The target is the bacterial ATP synthase epsilon chain.

Target sequence: MDKLQLEVLTPGRILLETEADHVVLPGSMGEMGILPQHIPVVTMLNGGVLSYFVGQKQSYLAVQGGYAQVDNNHVTVLVERAAFAEEIDVVVAEQDEKEAAEHLKQLLSKSSSRATEEEYEVERKRAAAYEAQLLWAIARQAASQHK

Starting binder sequence: PKRVDDDSAEDRRRVIRKFIKAARRILRAFPPNPEVRKAIAEFISELQDVLGAEEDSGGPPEFKDLLKEEVKTLARRFYKMFEALVEEEKKKSQ

Co-folded model of the target and the binder:
Amino acid sequence: MDKLQLEVLTPGRILLETEADHVVLPGSMGEMGILPQHIPVVTMLNGGVLSYFVGQKQSYLAVQGGYAQVDNNHVTVLVERAAFAEEIDVVVAEQDEKEAAEHLKQLLSKSSSRATEEEYEVERKRAAAYEAQLLWAIARQAASQHK
Amino acid sequence: PKRVDDDSAEDRRRVIRKFIKAARRILRAFPPNPEVRKAIAEFISELQDVLGAEEDSGGPPEFKDLLKEEVKTLARRFYKMFEALVEEEKKKSQ
Repeated sequence: MDKLQLEVLTPGRILLETEADHVVLPGSMGEMGILPQHIPVVTMLNGGVLSYFVGQKQSYLAVQGGYAQVDNNHVTVLVERAAFAEEIDVVVAEQDEKEAAEHLKQLLSKSSSRATEEEYEVERKRAAAYEAQLLWAIARQAASQHK
Repeated sequence: PKRVDDDSAEDRRRVIRKFIKAARRILRAFPPNPEVRKAIAEFISELQDVLGAEEDSGGPPEFKDLLKEEVKTLARRFYKMFEALVEEEKKKSQ
């Protein structure tokens, strides 16, 4: 029986290597189910829940900030952050969400119509960083619901 | 399922090789404009340099930490290059 080879990487680390019967990716165009013999694909991933099956057991990860490649039964997930659902502290994730949302709210309320192009780009990058933190917190909460 | 959270030199080299493989696949599957192509080629070259430096290194533990941070920096640059590619593909579909 064909199996997928699932690899989940963060910068400088291999978080997970496993055989899987199928993988569900939080693709940018929608949830994607990957079975053996899937055609090659490259997709950006939304922050959210990645899951995979080994036999009848489904396991879940939170992921944020990256993409996936599928080729020759290899599913390679390259993300900035990932965490196993069972290791997530949901109380910390909820607090992180509140903090990121407050920082983003404060940044947007300080936005100036007289900002230079350089100042605008700095604010945009900072807002993107807070948005990534917000999405990561939400991803962790979503994954923890499967504990 | 095998979980890999050991910080071994072999695991870091495997991560670097996987990033190189991913970057080469992007160049083949989604040929970007010349500027992005050059940036990806430079990224691959920088990763190959890090891989060579790690193989030559028998230095103190602090050197391992410096290489680890360098890999993180390069990985973040790779994600930015991939985002640029996706934006370029969206413009083509308009």

All structures and binding effects described here are predicted by computation, and none has been measured in a laboratory.

## Design 1: Tyr79

Does serine in place of the binder's Tyr79 strengthen binding? No, predicted binding gets much weaker. From the third helix, tyrosine lies against the target's Leu78, Val79 and Glu80 and hydrogen bonds to the Val79 backbone. With serine, no reliable bound arrangement emerges, probably because so small a side chain cannot cover this patch.

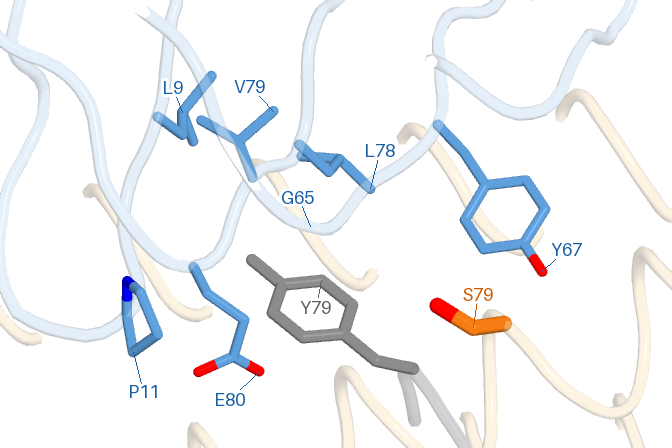
Serine in place of Tyr79 near the target's Leu78, Val79 and Glu80, with the old side chain gray, the new one orange and target residues blue. Throughout, dashed lines are the polar contacts of just the one model drawn; a bond that most other predictions lack is treated as absent in the text.

## Design 2: Arg12

Is serine in place of the binder's Arg12 a gain or a loss? Seemingly neither, as predicted binding hardly moves. Neither side chain keeps a lasting contact from this spot on the first helix, although the binder's Phe19 now touches the target's Leu9.

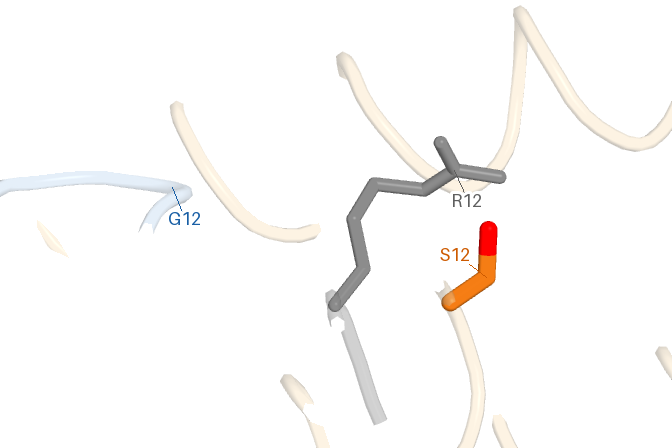
Serine in place of Arg12, beside the target's Gly12.

## Design 3: Phe78 and Phe82

Is it neutral to put leucine in place of the binder's Phe78 and tryptophan in place of Phe82? No, it is predicted to be detrimental. Both original rings, on the third helix, rest on the target's Tyr67, and Phe82 also meets Val42 and Met44. The variant's placement is uncertain, and neither mutation can be blamed individually.

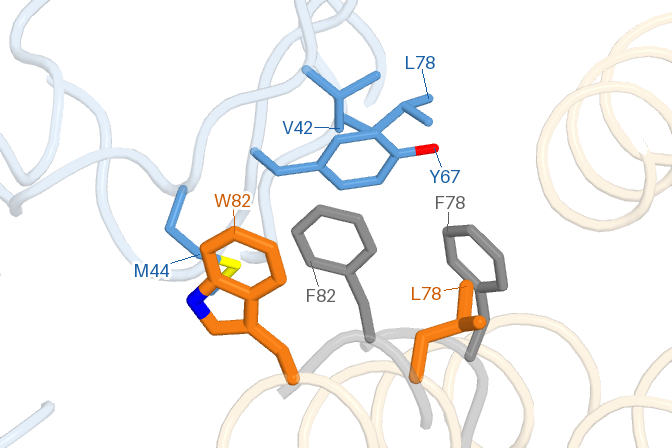
Leucine in place of Phe78 and tryptophan in place of Phe82, overlaid on the earlier pose near the target's Val42, Met44 and Tyr67.

## Design 4: Phe78

Is histidine in place of the binder's Phe78 predicted to strengthen or weaken binding? Neither; it stays about the same. Histidine keeps the contact with the target's Tyr67 and adds a hydrogen bond to it, suggesting that a polar ring can also serve here.

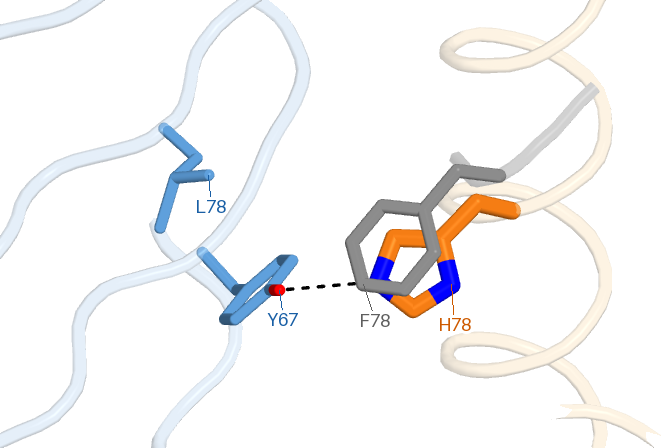
Histidine in place of Phe78, with the target's Tyr67 and Leu78.

## Design 5: Arg3 and Arg12

Does glutamine in place of both Arg3 and Arg12 in the binder strengthen binding? No, predicted binding stays about the same. In the opening loop, Arg3 leans on the target's Phe84 and forms a salt bridge with Glu87, whereas Gln3 only grazes Glu87. Gln12 gains a hydrogen bond to the target's Gly12 backbone, which may offset the loss.

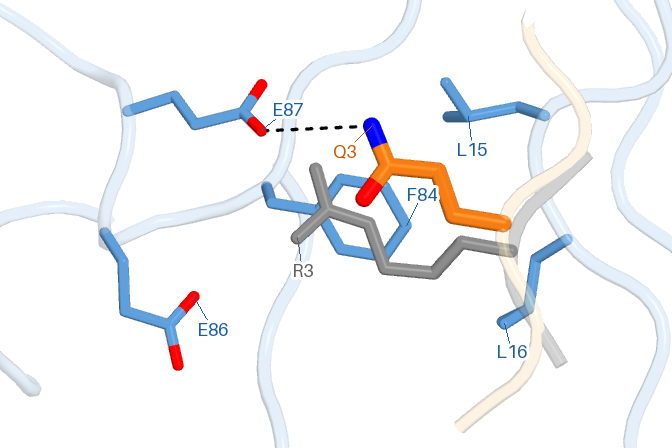
Glutamine in place of Arg3, near the target's Phe84, Glu86 and Glu87.

## Design 6: Lys2 and Val4

Is leucine in place of the binder's Lys2, with methionine in place of Val4, a gain or a loss? In the prediction, a wash. The loop loses its backbone hydrogen bond to the target's Glu17 and the contact of Val4 with Ile14, while the new residues merely brush Glu87 and Arg13. These loop contacts may contribute little.

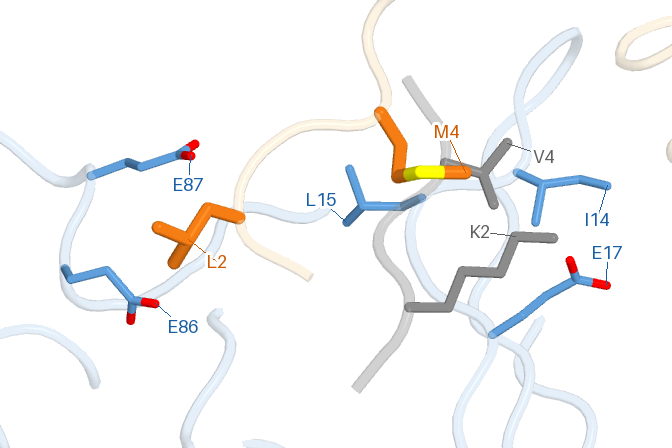
Leucine in place of Lys2 and methionine in place of Val4, near the target's Ile14, Glu17 and Glu87.

## Design 7: Pro1

Is serine in place of the binder's Pro1 a neutral change? Yes, it is predicted to be neutral. Proline skims the target's Leu16, Thr18 and Tyr52, while serine settles against Thr18. A chain end is often mobile, which may limit the value of that contact.

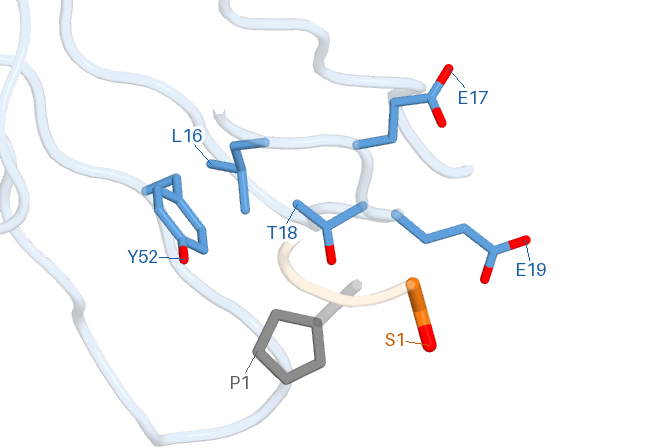
Serine in place of Pro1, near the target's Leu16, Thr18 and Tyr52.

## Design 8: Tyr79

Is phenylalanine in place of the binder's Tyr79 predicted to strengthen or weaken binding? It is predicted to strengthen it. The ring loses its hydrogen bond but stays on the target's Leu78, Val79 and Glu80 and now reaches Gly65 and Gly66, although some contacts elsewhere lapse. Given the serine result, this patch appears to want the ring, which may sit more snugly without a hydroxyl. The mutation is carried forward.

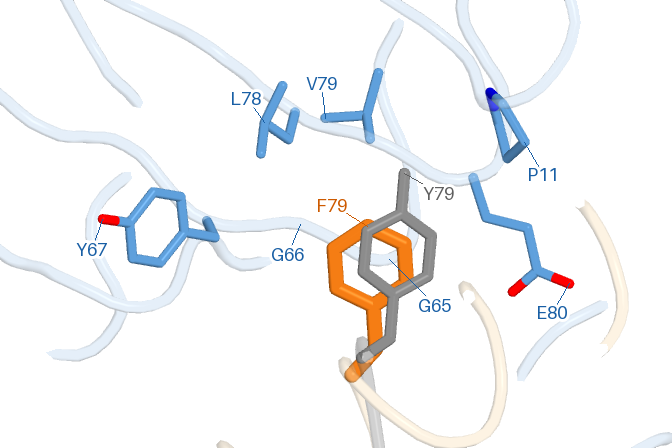
Phenylalanine in place of Tyr79, among the target's Gly65, Gly66, Leu78, Val79 and Glu80.

## Design 9: Lys18

Does arginine in place of the binder's Lys18 strengthen binding? No, predicted binding is weaker than for the best design so far. Arginine keeps this first-helix position's salt bridge to the target's Glu7 and adds packing against Glu7 and Leu9. Elsewhere, the binder's Arg25 gains contacts with the target's Val70 and Asp71, while its Arg76 stops packing against Glu80. These shifts do not clearly explain the loss.

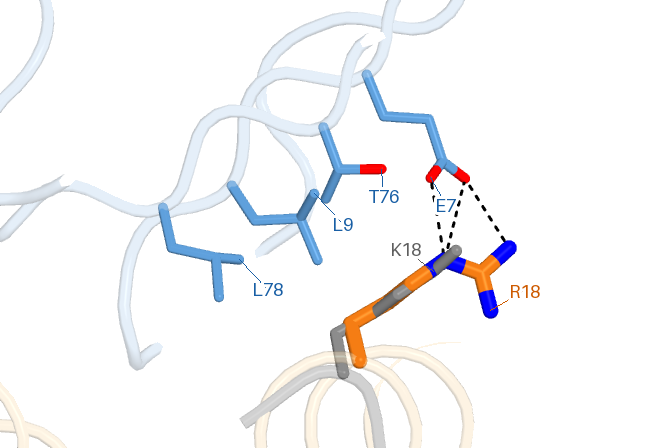
Arginine in place of Lys18, with the target's Glu7 and Leu9.

## Design 10: Glu83

Is lysine in place of the binder's Glu83 a gain or a loss? Seemingly a gain in predicted binding. Both side chains reach from the third helix to the target's Met44, and the binder's Arg76 actually loses its salt bridge to Glu80. The contacts offer no clear reason, though a positive charge may better suit this acidic target. Lys83 joins Phe79 in the best design so far.

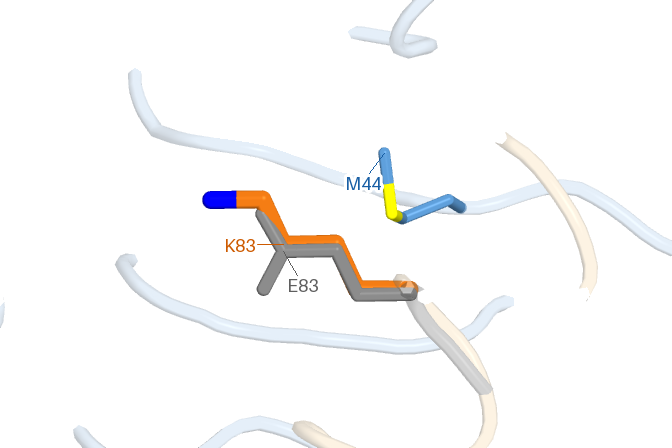
Lysine in place of Glu83, beside the target's Met44.

## Design 11: Lys72

Is alanine in place of the binder's Lys72 a neutral change? No, it is predicted to be detrimental. Both residues, on the third helix, make only glancing contact with the target's Pro11. That leaves the loss unexplained, though the missing positive charge could matter.

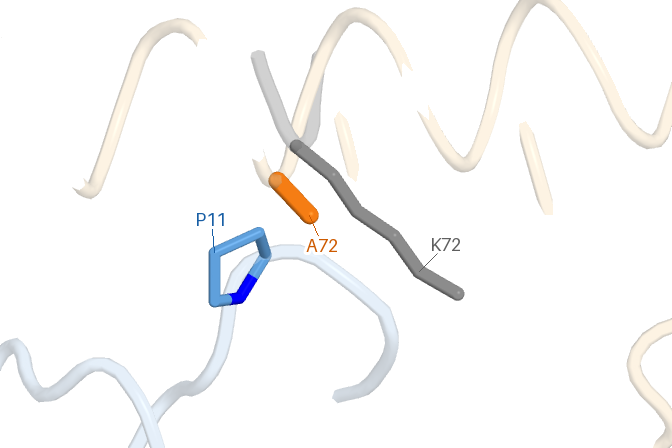
Alanine in place of Lys72, near the target's Pro11.

## Design 12: Lys2 and Phe82

Is isoleucine in place of the binder's Lys2, with tryptophan in place of Phe82, predicted to strengthen or weaken binding? Neither; it stays about the same. Ile2 keeps the backbone hydrogen bond to the target's Glu17. Trp82 covers Val42, Thr43, Met44 and Tyr67 as phenylalanine does, and adds a hydrogen bond to the Gly66 backbone. The larger ring seems tolerated, which casts suspicion on the binder's Leu78 in Design 3, although other positions differ too.

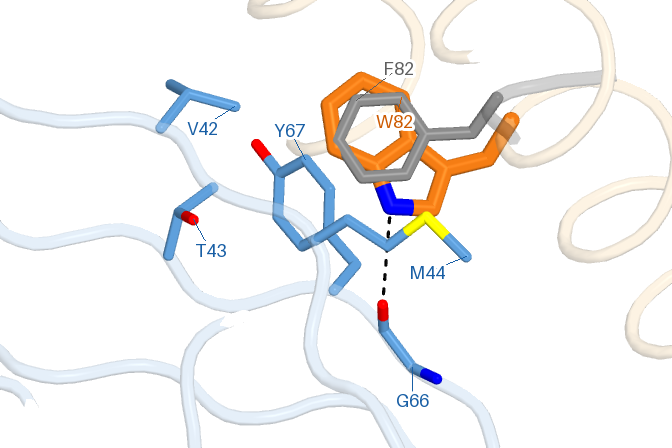
Tryptophan in place of Phe82, with the target's Val42, Thr43, Met44, Gly66 and Tyr67.

## Design 13: Lys2

Does arginine in place of the binder's Lys2 strengthen binding? No, predicted binding is essentially unchanged. Arginine trades the backbone hydrogen bond with the target's Glu17 for packing on Leu16 and Phe84 and a salt bridge to Glu86. The binder's Arg3 loses its own bridge to Glu86, so one arginine may simply be replacing another.

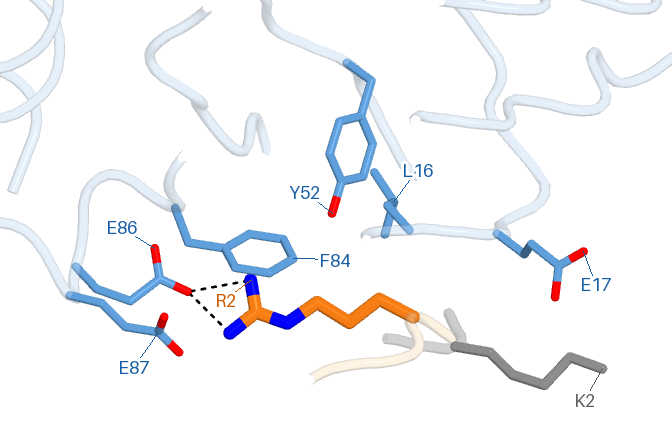
Arginine in place of Lys2, near the target's Leu16, Glu17, Phe84 and Glu86.

## Design 14: Lys18 and Arg25

Is arginine in place of the binder's Lys18, with valine in place of Arg25, a gain or a loss? The prediction shows a gain. Arg18 retains contact with the target's Leu9 and the salt bridge to Glu7. Further along the first helix, Val25 still touches Gln69 but gives up Val42 and the salt bridge to Asp71, while the binder's Phe19 now meets Pro11.

A shorter side chain may let the helix seat better. However, valine is never tried alone, and the earlier Arg18 design lacks Lys83, so the credit cannot be divided. Both mutations are carried forward.

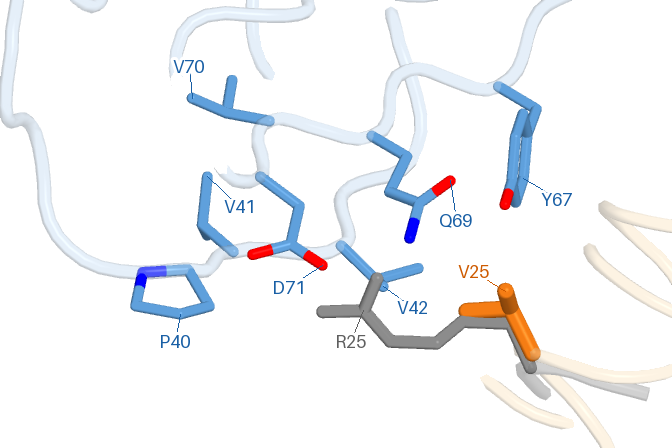
Valine in place of Arg25, near the target's Val42, Gln69 and Asp71.

## Design 15: Ile26

Is leucine in place of the binder's Ile26 a neutral change? No, it is predicted to be detrimental. Isoleucine on the first helix sits against the target's Tyr67, whereas leucine only brushes Tyr67 and Val42. The two are equal in size, so the position of the branch probably decides the fit.

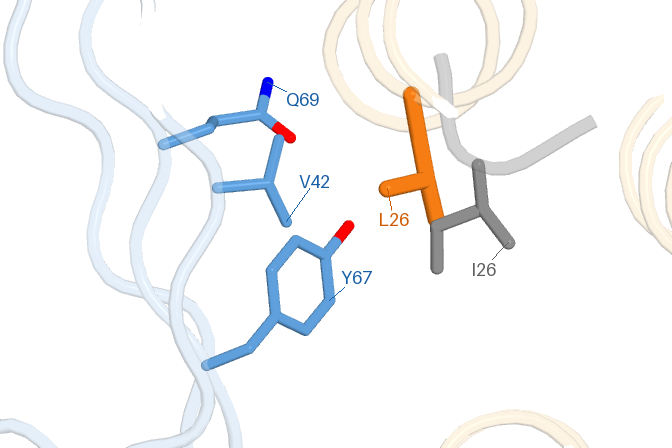
Leucine in place of Ile26, with the target's Val42 and Tyr67.

## Design 16: Arg14

Is glutamate in place of the binder's Arg14 predicted to strengthen or weaken binding? It is predicted to weaken it greatly. Both residues touch the target's Ile14 from the first helix, but only arginine forms a salt bridge with Glu17. The binder's Arg18 picks up that partner, and its Asp11 leaves Ile14. Repulsion from the target's nearby Glu7 and Glu17 likely adds to the cost.

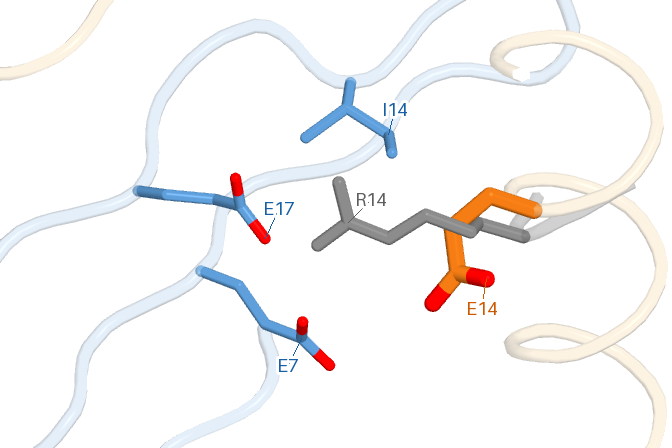
Glutamate in place of Arg14, near the target's Glu7, Ile14 and Glu17.

## Design 17: Asp6

Does isoleucine in place of the binder's Asp6 strengthen binding? No, predicted binding gets weaker. Aspartate in the opening loop lightly touches the target's Gly12 and Arg13, and isoleucine keeps no lasting contact. Such faint contacts explain little, though aspartate may help shape the loop.

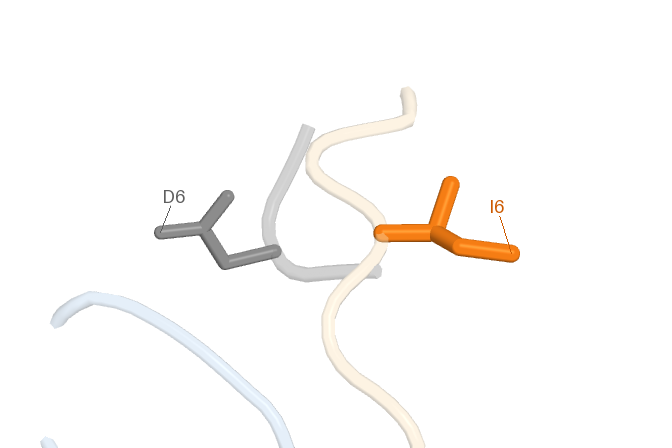
Isoleucine in place of Asp6, with the old binder overlaid on the new pose and no target residue close enough to show.

## Design 18: Arg28

Is lysine in place of the binder's Arg28 a gain or a loss? Seemingly neither, by the prediction. The first helix keeps its positive charge here, and neither side chain consistently reaches the target.

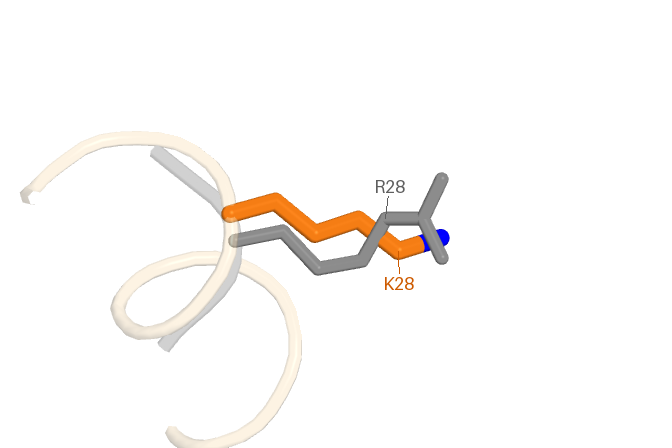
Lysine in place of Arg28, with no target residue close enough to show.

## What this target wants

The overall best is Design 14, which carries Arg18, Val25, Phe79 and Lys83. It is predicted to bind far better than the starting binder, with a confidently modelled interface.

Final binder sequence: PKRVDDDSAEDRRRVIRRFIKAARVILRAFPPNPEVRKAIAEFISELQDVLGAEEDSGGPPEFKDLLKEEVKTLARRFFKMFKALVEEEKKKSQ

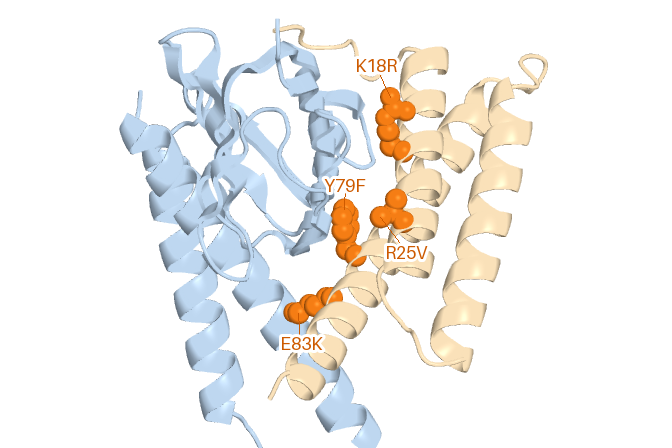
The final complex, with the target pale blue, the binder pale orange and side chains that differ from the start as orange spheres.

The predictions favor aromatic rings on the binder's third helix. Position 79 does best with phenylalanine against the target's Gly66 and Leu78 to Glu80. Position 78 accepts phenylalanine or histidine on Tyr67, while position 82 takes phenylalanine, and apparently tryptophan, across Val42 to Met44 and Tyr67. Lysine is preferred at binder positions 72 and 83, for less certain reasons.

On the first helix, they favor positive side chains at positions 14 and 18, facing the target's Glu17 and Glu7, and isoleucine at 26 against Tyr67. Arginine at 18 is favored only in the design that also has Val25 and Lys83. Binder positions 1 to 4, 12 and 28 tolerate the mutations tried.

The predictions argue most strongly against serine at binder position 79 and a negative charge at 14, and also against leucine at 26, alanine at 72, isoleucine at 6, and leucine at 78 paired with tryptophan at 82. Overall, they favor well-fitted nonpolar side chains and complementary charge, while an extra hydrogen bond or salt bridge is no guarantee of a gain.